# Substitutions in an antibody Fv directed at ABC-three component system middle component 6

The target is ABC-three component system middle component 6 from *Marinobacter*, or possibly one domain of it. The site is largely helical, mixing hydrophobic side chains with acidic ones, and includes residues from adjoining strands and a loop.

Target sequence: MLLPSKSTRSSESIFCIASFVCNYIKDEEKTFDDVLEYLAEEYPKRVGVESLVLVFDFLYIIGKIEVSGDSFRIKL

Starting Fv: VH: EVQLQQSGAELVKPGASVKLSCKASGYTSTDYAIYWVKQRPGQGPEWIGEIDIEDGETKFNEKFKSKATLTVDKSSSTAYIQLSSLTSEDSAVYYCSSNEEDDTYSSIFFYWGQGTTLTVSS VL: DVVMTQTPKFLLVSAGDRVTITCKASQSVLMQLAWYQQKPGQSPKLLIYYAFIRFTGVPDRFTGSGYGTDFTFTISAVQAEDLAVYFCQQSSGGTVTFGGGTKLEIK

Residues are numbered sequentially along each chain, with binder residues marked VH or VL. All structures and effects described here come from computation, not experiment. Each design is made from, and compared with, the best one so far, called the template.

## VL I53L

Consider I53L in CDR-L2, where the isoleucine rests against target V49. The substitution is predicted to leave binding much as it is.

Leucine keeps that contact and reaches target F32, while VL F52 picks up target F72. Either isomer appears to suit this hydrophobic patch, and the template is unchanged.

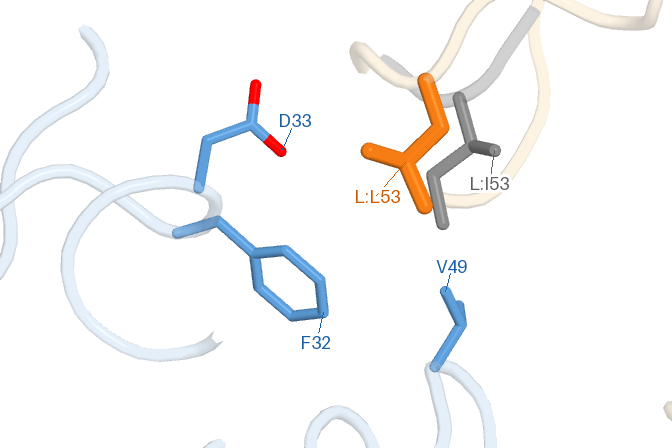
VL I53L beside target F32, D33 and V49, with the old side chain gray, the new one orange and target residues blue. Throughout, dashed lines are the polar contacts of just the one model drawn; some don't hold up in repeat predictions, and the text doesn't count them.

## VL Q32H

VL Q32, in CDR-L1, only grazes target D57. If histidine is introduced, the predicted verdict is essentially no change in binding.

The histidine lies against target D57 and hydrogen-bonds to it, but VH Y105 loses its own hydrogen bond to that aspartate and its packing with target V53 and D57. Gain and loss probably cancel, and glutamine stays.

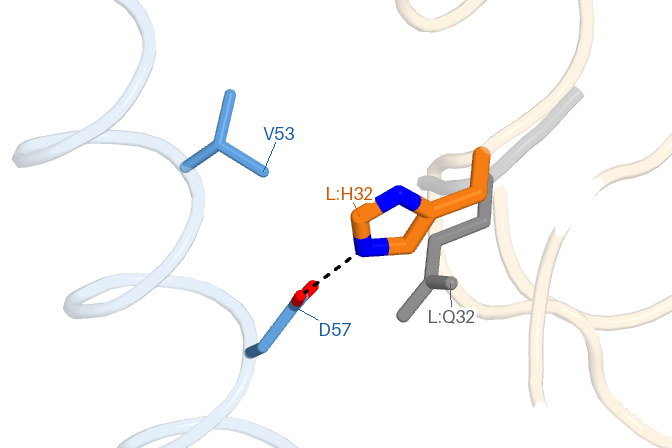
VL Q32H with target V53 and D57.

## VH Y105F/VL F52Y

VH Y105, in CDR-H3, lies across target E50, V53, L54 and D57, hydrogen-bonding to D57 and making a backbone hydrogen bond with E50. VL F52, in CDR-L2, touches target F32. The binder with Y105F/F52Y is a weaker predicted hit than the template.

No reliable pose emerges, and the pair is dropped. Removing the hydroxyl that can bond to target D57 is a plausible cause, although the two substitutions cannot be separated.

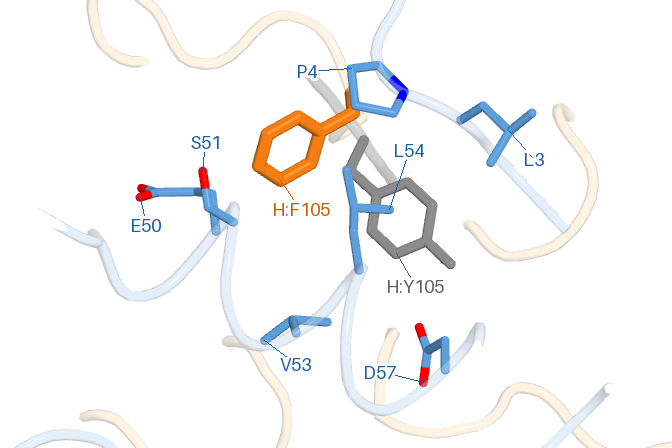
VH Y105F among target E50, V53, L54 and D57.

## VH Y32F/VL Y50P

VH Y32, in CDR-H1, has no consistent target contact, whereas VL Y50, in CDR-L2, covers target V49 and V53. Consider Y32F/Y50P, which is predicted to worsen binding.

The complex cannot be modelled with confidence, and neither substitution is kept. Proline removes the ring covering the valines and constrains the backbone, making it the likelier, though unproven, cause.

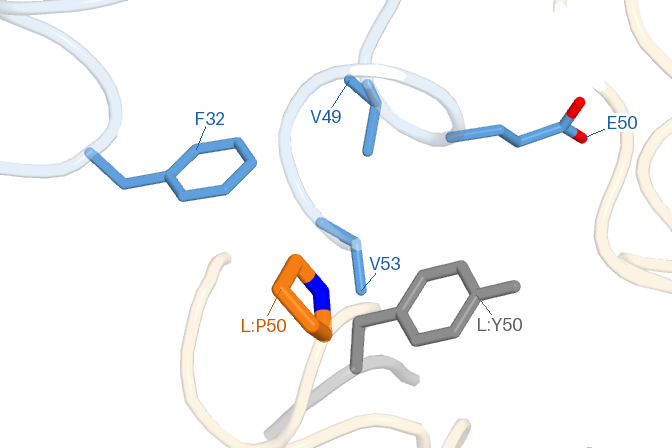
VL Y50P near target F32, V49, E50 and V53.

## VH T104S/Y105F

In CDR-H3, T104 hydrogen-bonds to target S7 and has a backbone hydrogen bond with target E50, while Y105 bonds to target E50 and D57. If T104S/Y105F is introduced, the expected result is impaired binding.

The pose is uncertain and the template stands. Both designs containing Y105F have lost ground, which suggests that the hydroxyl matters, but neither tests it alone.

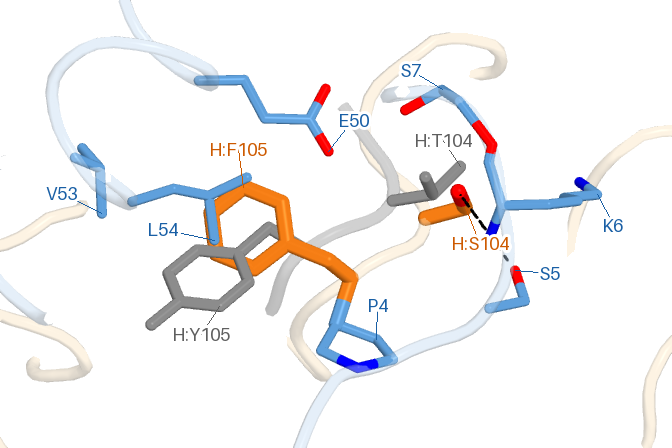
VH T104S/Y105F near target S7, E50, V53 and L54.

## VL Q32F

This design replaces the glutamine that brushes target D57 with phenylalanine. The resulting binder is predicted to be weaker than the template.

It has no dependable pose and is set aside. Glutamine and histidine are both polar, so a bulky ring unable to hydrogen-bond may be a poor neighbor for the carboxylate.

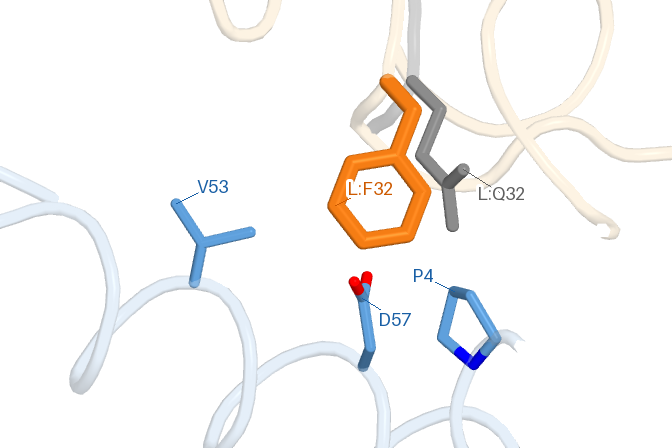
VL Q32F with target P4, V53 and D57.

## VL F52R

Consider F52R, which replaces the CDR-L2 ring touching target F32. It is predicted to improve binding.

Arginine still lies against target F32, and VL M31 gains contact with target F72. The long aliphatic stem can apparently stand in for the ring, and the positive charge may suit this acidic site, although no salt bridge is modelled. This design becomes the template.

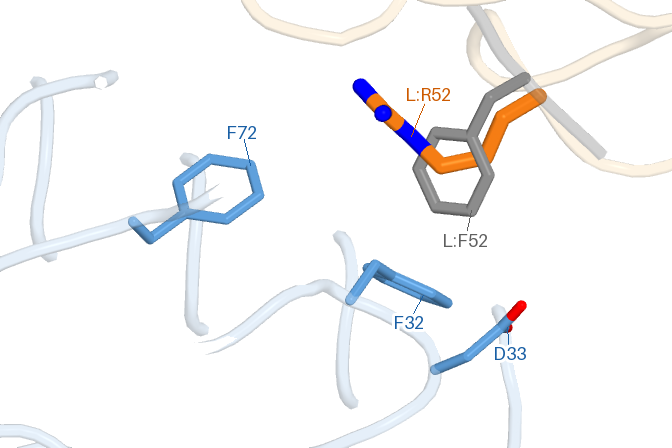
VL F52R beside target F32, D33 and F72.

## VH T104S/VL I53L

In the new template, VH T104 has just its backbone hydrogen bond with target E50, and VL I53 touches target F32 and V49. If T104S/I53L is introduced, the computed verdict is improved binding.

Serine keeps the backbone bond and adds another hydrogen bond to target E50. Leucine keeps the isoleucine's partners, while VL M31 loses target F72. Since I53L alone was about neutral in the starting Fv, the serine is the likelier source of the gain. Both are carried forward.

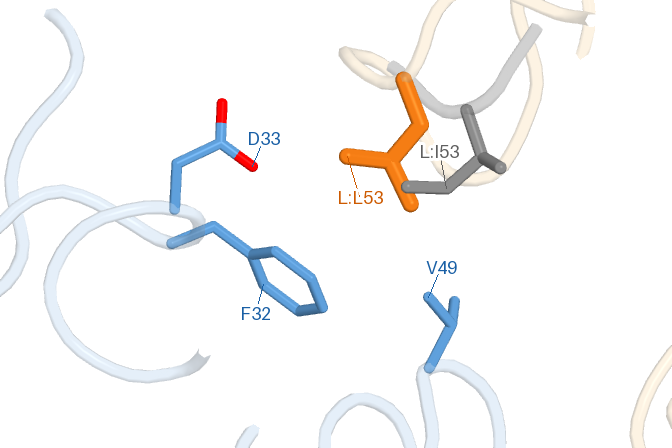
VL I53L with target F32, D33 and V49.

## VL M31R

VL M31, in CDR-L1, nestles among target F32, V53 and F56 and makes a backbone hydrogen bond with target D57. The binder with M31R is a far weaker predicted hit than the template.

No trustworthy pose is found, and methionine is retained. Arginine would put a charge into a hydrophobic hollow, probably at a high cost in desolvation.

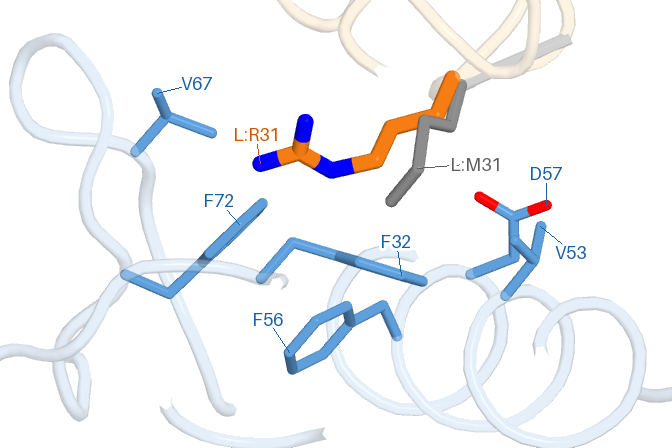
VL M31R, laid onto the earlier design's pose, among target F32, V53, F56, D57 and F72.

## VL M31F

Consider phenylalanine in place of the same methionine, between target F32, V53 and F56. This substitution is expected to worsen binding greatly.

The pose is again unreliable, so the template is kept. Hydrophobicity alone seems insufficient: the hollow probably needs a side chain that is both nonpolar and slender enough to bend into it.

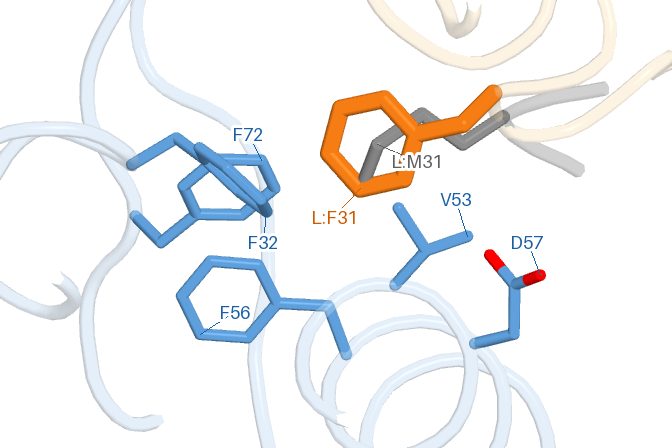
VL M31F among target F32, V53, F56, D57 and F72.

## VH D102E

VH D102, in CDR-H3, makes only glancing contact with target E50. If it is lengthened to glutamate, binding is predicted to improve.

The contact remains marginal and the charge is the same. Elsewhere, framework residue VL Y67 gains packing against target D57, but the contacts offer no clear explanation. D102E joins the template.

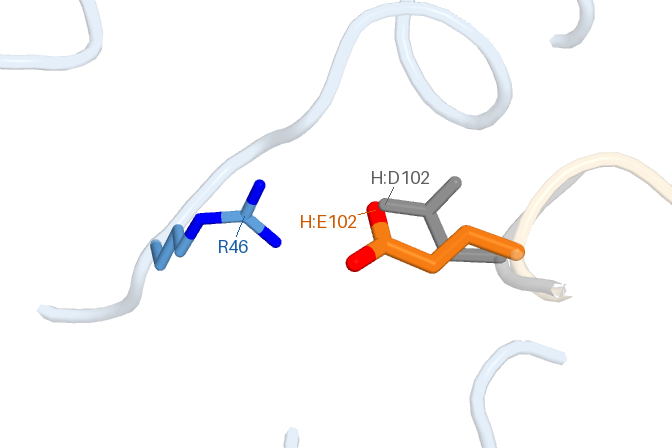
VH D102E with target R46.

## VH Y105N/F110Y

Both positions are in CDR-H3: Y105 spans target E50, V53, L54 and D57, while F110 has no lasting target contact. The binder with Y105N/F110Y is computed to be weaker than the template.

Asparagine merely skims target E50, and the new tyrosine makes no regular contact either. The lost ring packing and hydrogen bonds probably account for the decline, though F110Y could contribute. The pair is discarded.

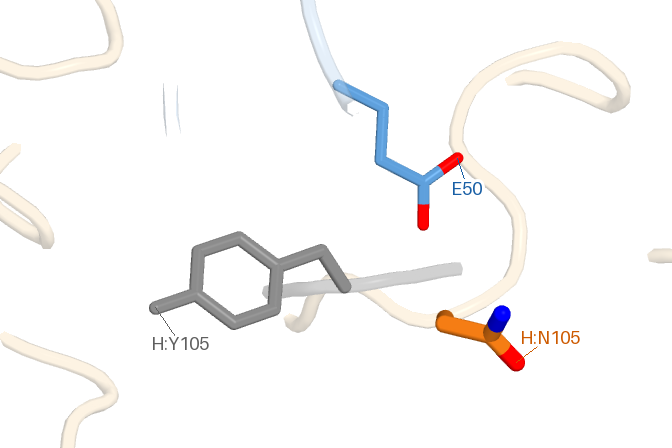
VH Y105N near target E50, with the old binder laid onto the new pose.

## VH S104M/VL L30S

VH S104 hydrogen-bonds to target E50, and VL L30, in CDR-L1, leans on target D57, Y60 and I61. Consider S104M/L30S, which is predicted to worsen binding severely.

No convincing pose results, and the template stands. One substitution removes a hydroxyl beside a carboxylate and the other strips away hydrophobic bulk, so either or both could be responsible.

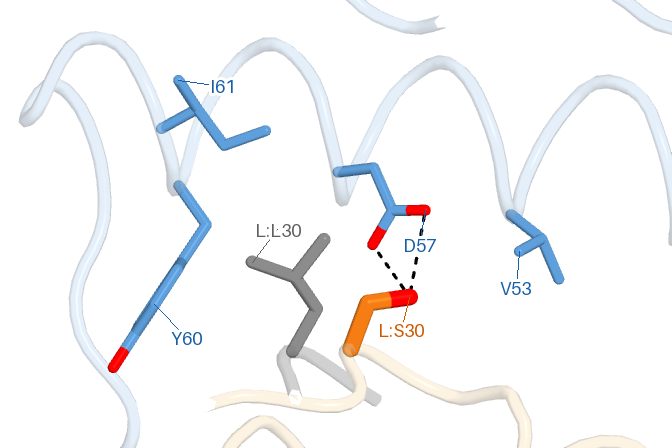
VL L30S near target V53, D57, Y60 and I61.

## VH S104Q

Here the serine bonded to target E50 is changed on its own. If glutamine is introduced, the predicted verdict is impaired binding.

Only the backbone hydrogen bond survives. Glutamine is a capable donor, but is probably too long to place its amide where the hydroxyl sat. Serine stays.

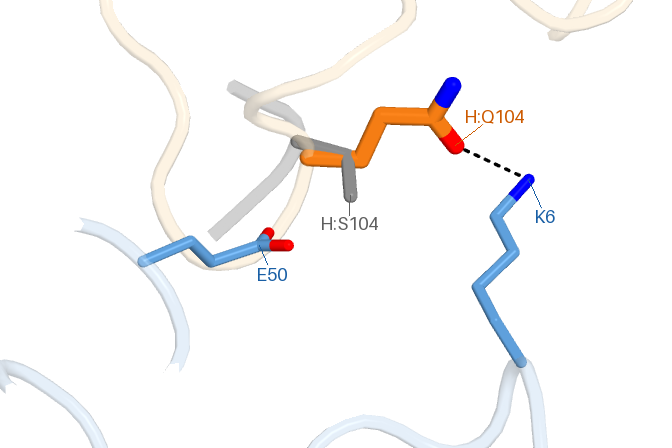
VH S104Q with target K6 and E50.

## VH S104T

This design swaps the serine bonded to target E50 for the original threonine. The binder with S104T is a weaker predicted hit than the template.

The backbone bond persists but the additional hydrogen bond disappears, perhaps because the methyl group restricts how the hydroxyl can turn. This single reversion supports serine's role in the earlier gain from T104S/I53L, and serine is retained.

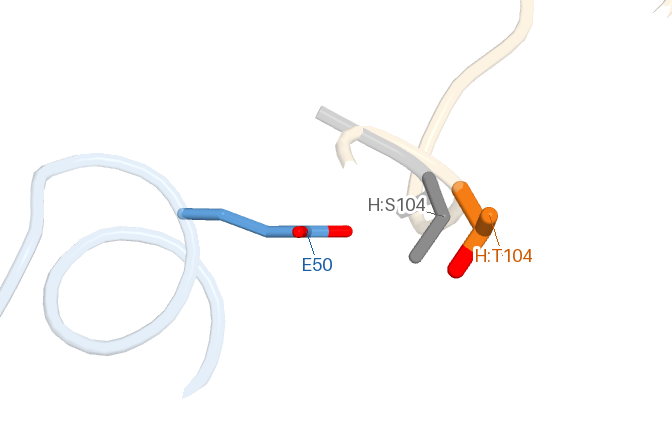
VH S104T with target E50.

## The resulting Fv

The best design carries VH D102E/T104S and VL F52R/I53L. It is predicted to bind far better than the starting Fv, with moderate confidence in the modelled interface.

Its sequence: VH: EVQLQQSGAELVKPGASVKLSCKASGYTSTDYAIYWVKQRPGQGPEWIGEIDIEDGETKFNEKFKSKATLTVDKSSSTAYIQLSSLTSEDSAVYYCSSNEEEDSYSSIFFYWGQGTTLTVSS VL: DVVMTQTPKFLLVSAGDRVTITCKASQSVLMQLAWYQQKPGQSPKLLIYYARLRFTGVPDRFTGSGYGTDFTFTISAVQAEDLAVYFCQQSSGGTVTFGGGTKLEIK

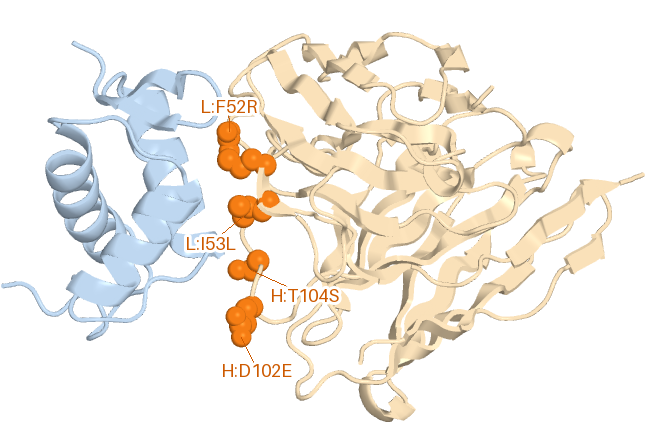
The whole final complex, with the target pale blue, the binder pale orange and side chains that differ from the start as orange spheres.

## What the predictions favor

On the hydrophobic patch, the predictions favor flexible, nonpolar methionine at VL 31, among target F32, V53, F56 and F72. Around it, arginine is preferred to phenylalanine at VL 52, and leucine or isoleucine serves at VL 53. VL L30 and Y50 cover further hydrophobic surface and appear worth keeping, though each was changed only in a pair.

The target's acidic residues appear to want well-placed hydrogen-bond donors: a small serine at VH 104 for E50, and tyrosine at VH 105 for D57. VL Y67, never varied, also bonds to target D57 and packs against target F56, Y60, V67 and F72. Glutamine or histidine suits VL 32, and glutamate is favored at VH 102 for unclear reasons.

The predictions argue most strongly against arginine or phenylalanine at VL 31. They also disfavor phenylalanine at VL 32, threonine or glutamine at VH 104 and, on evidence from paired substitutions, giving up the tyrosine at VH 105.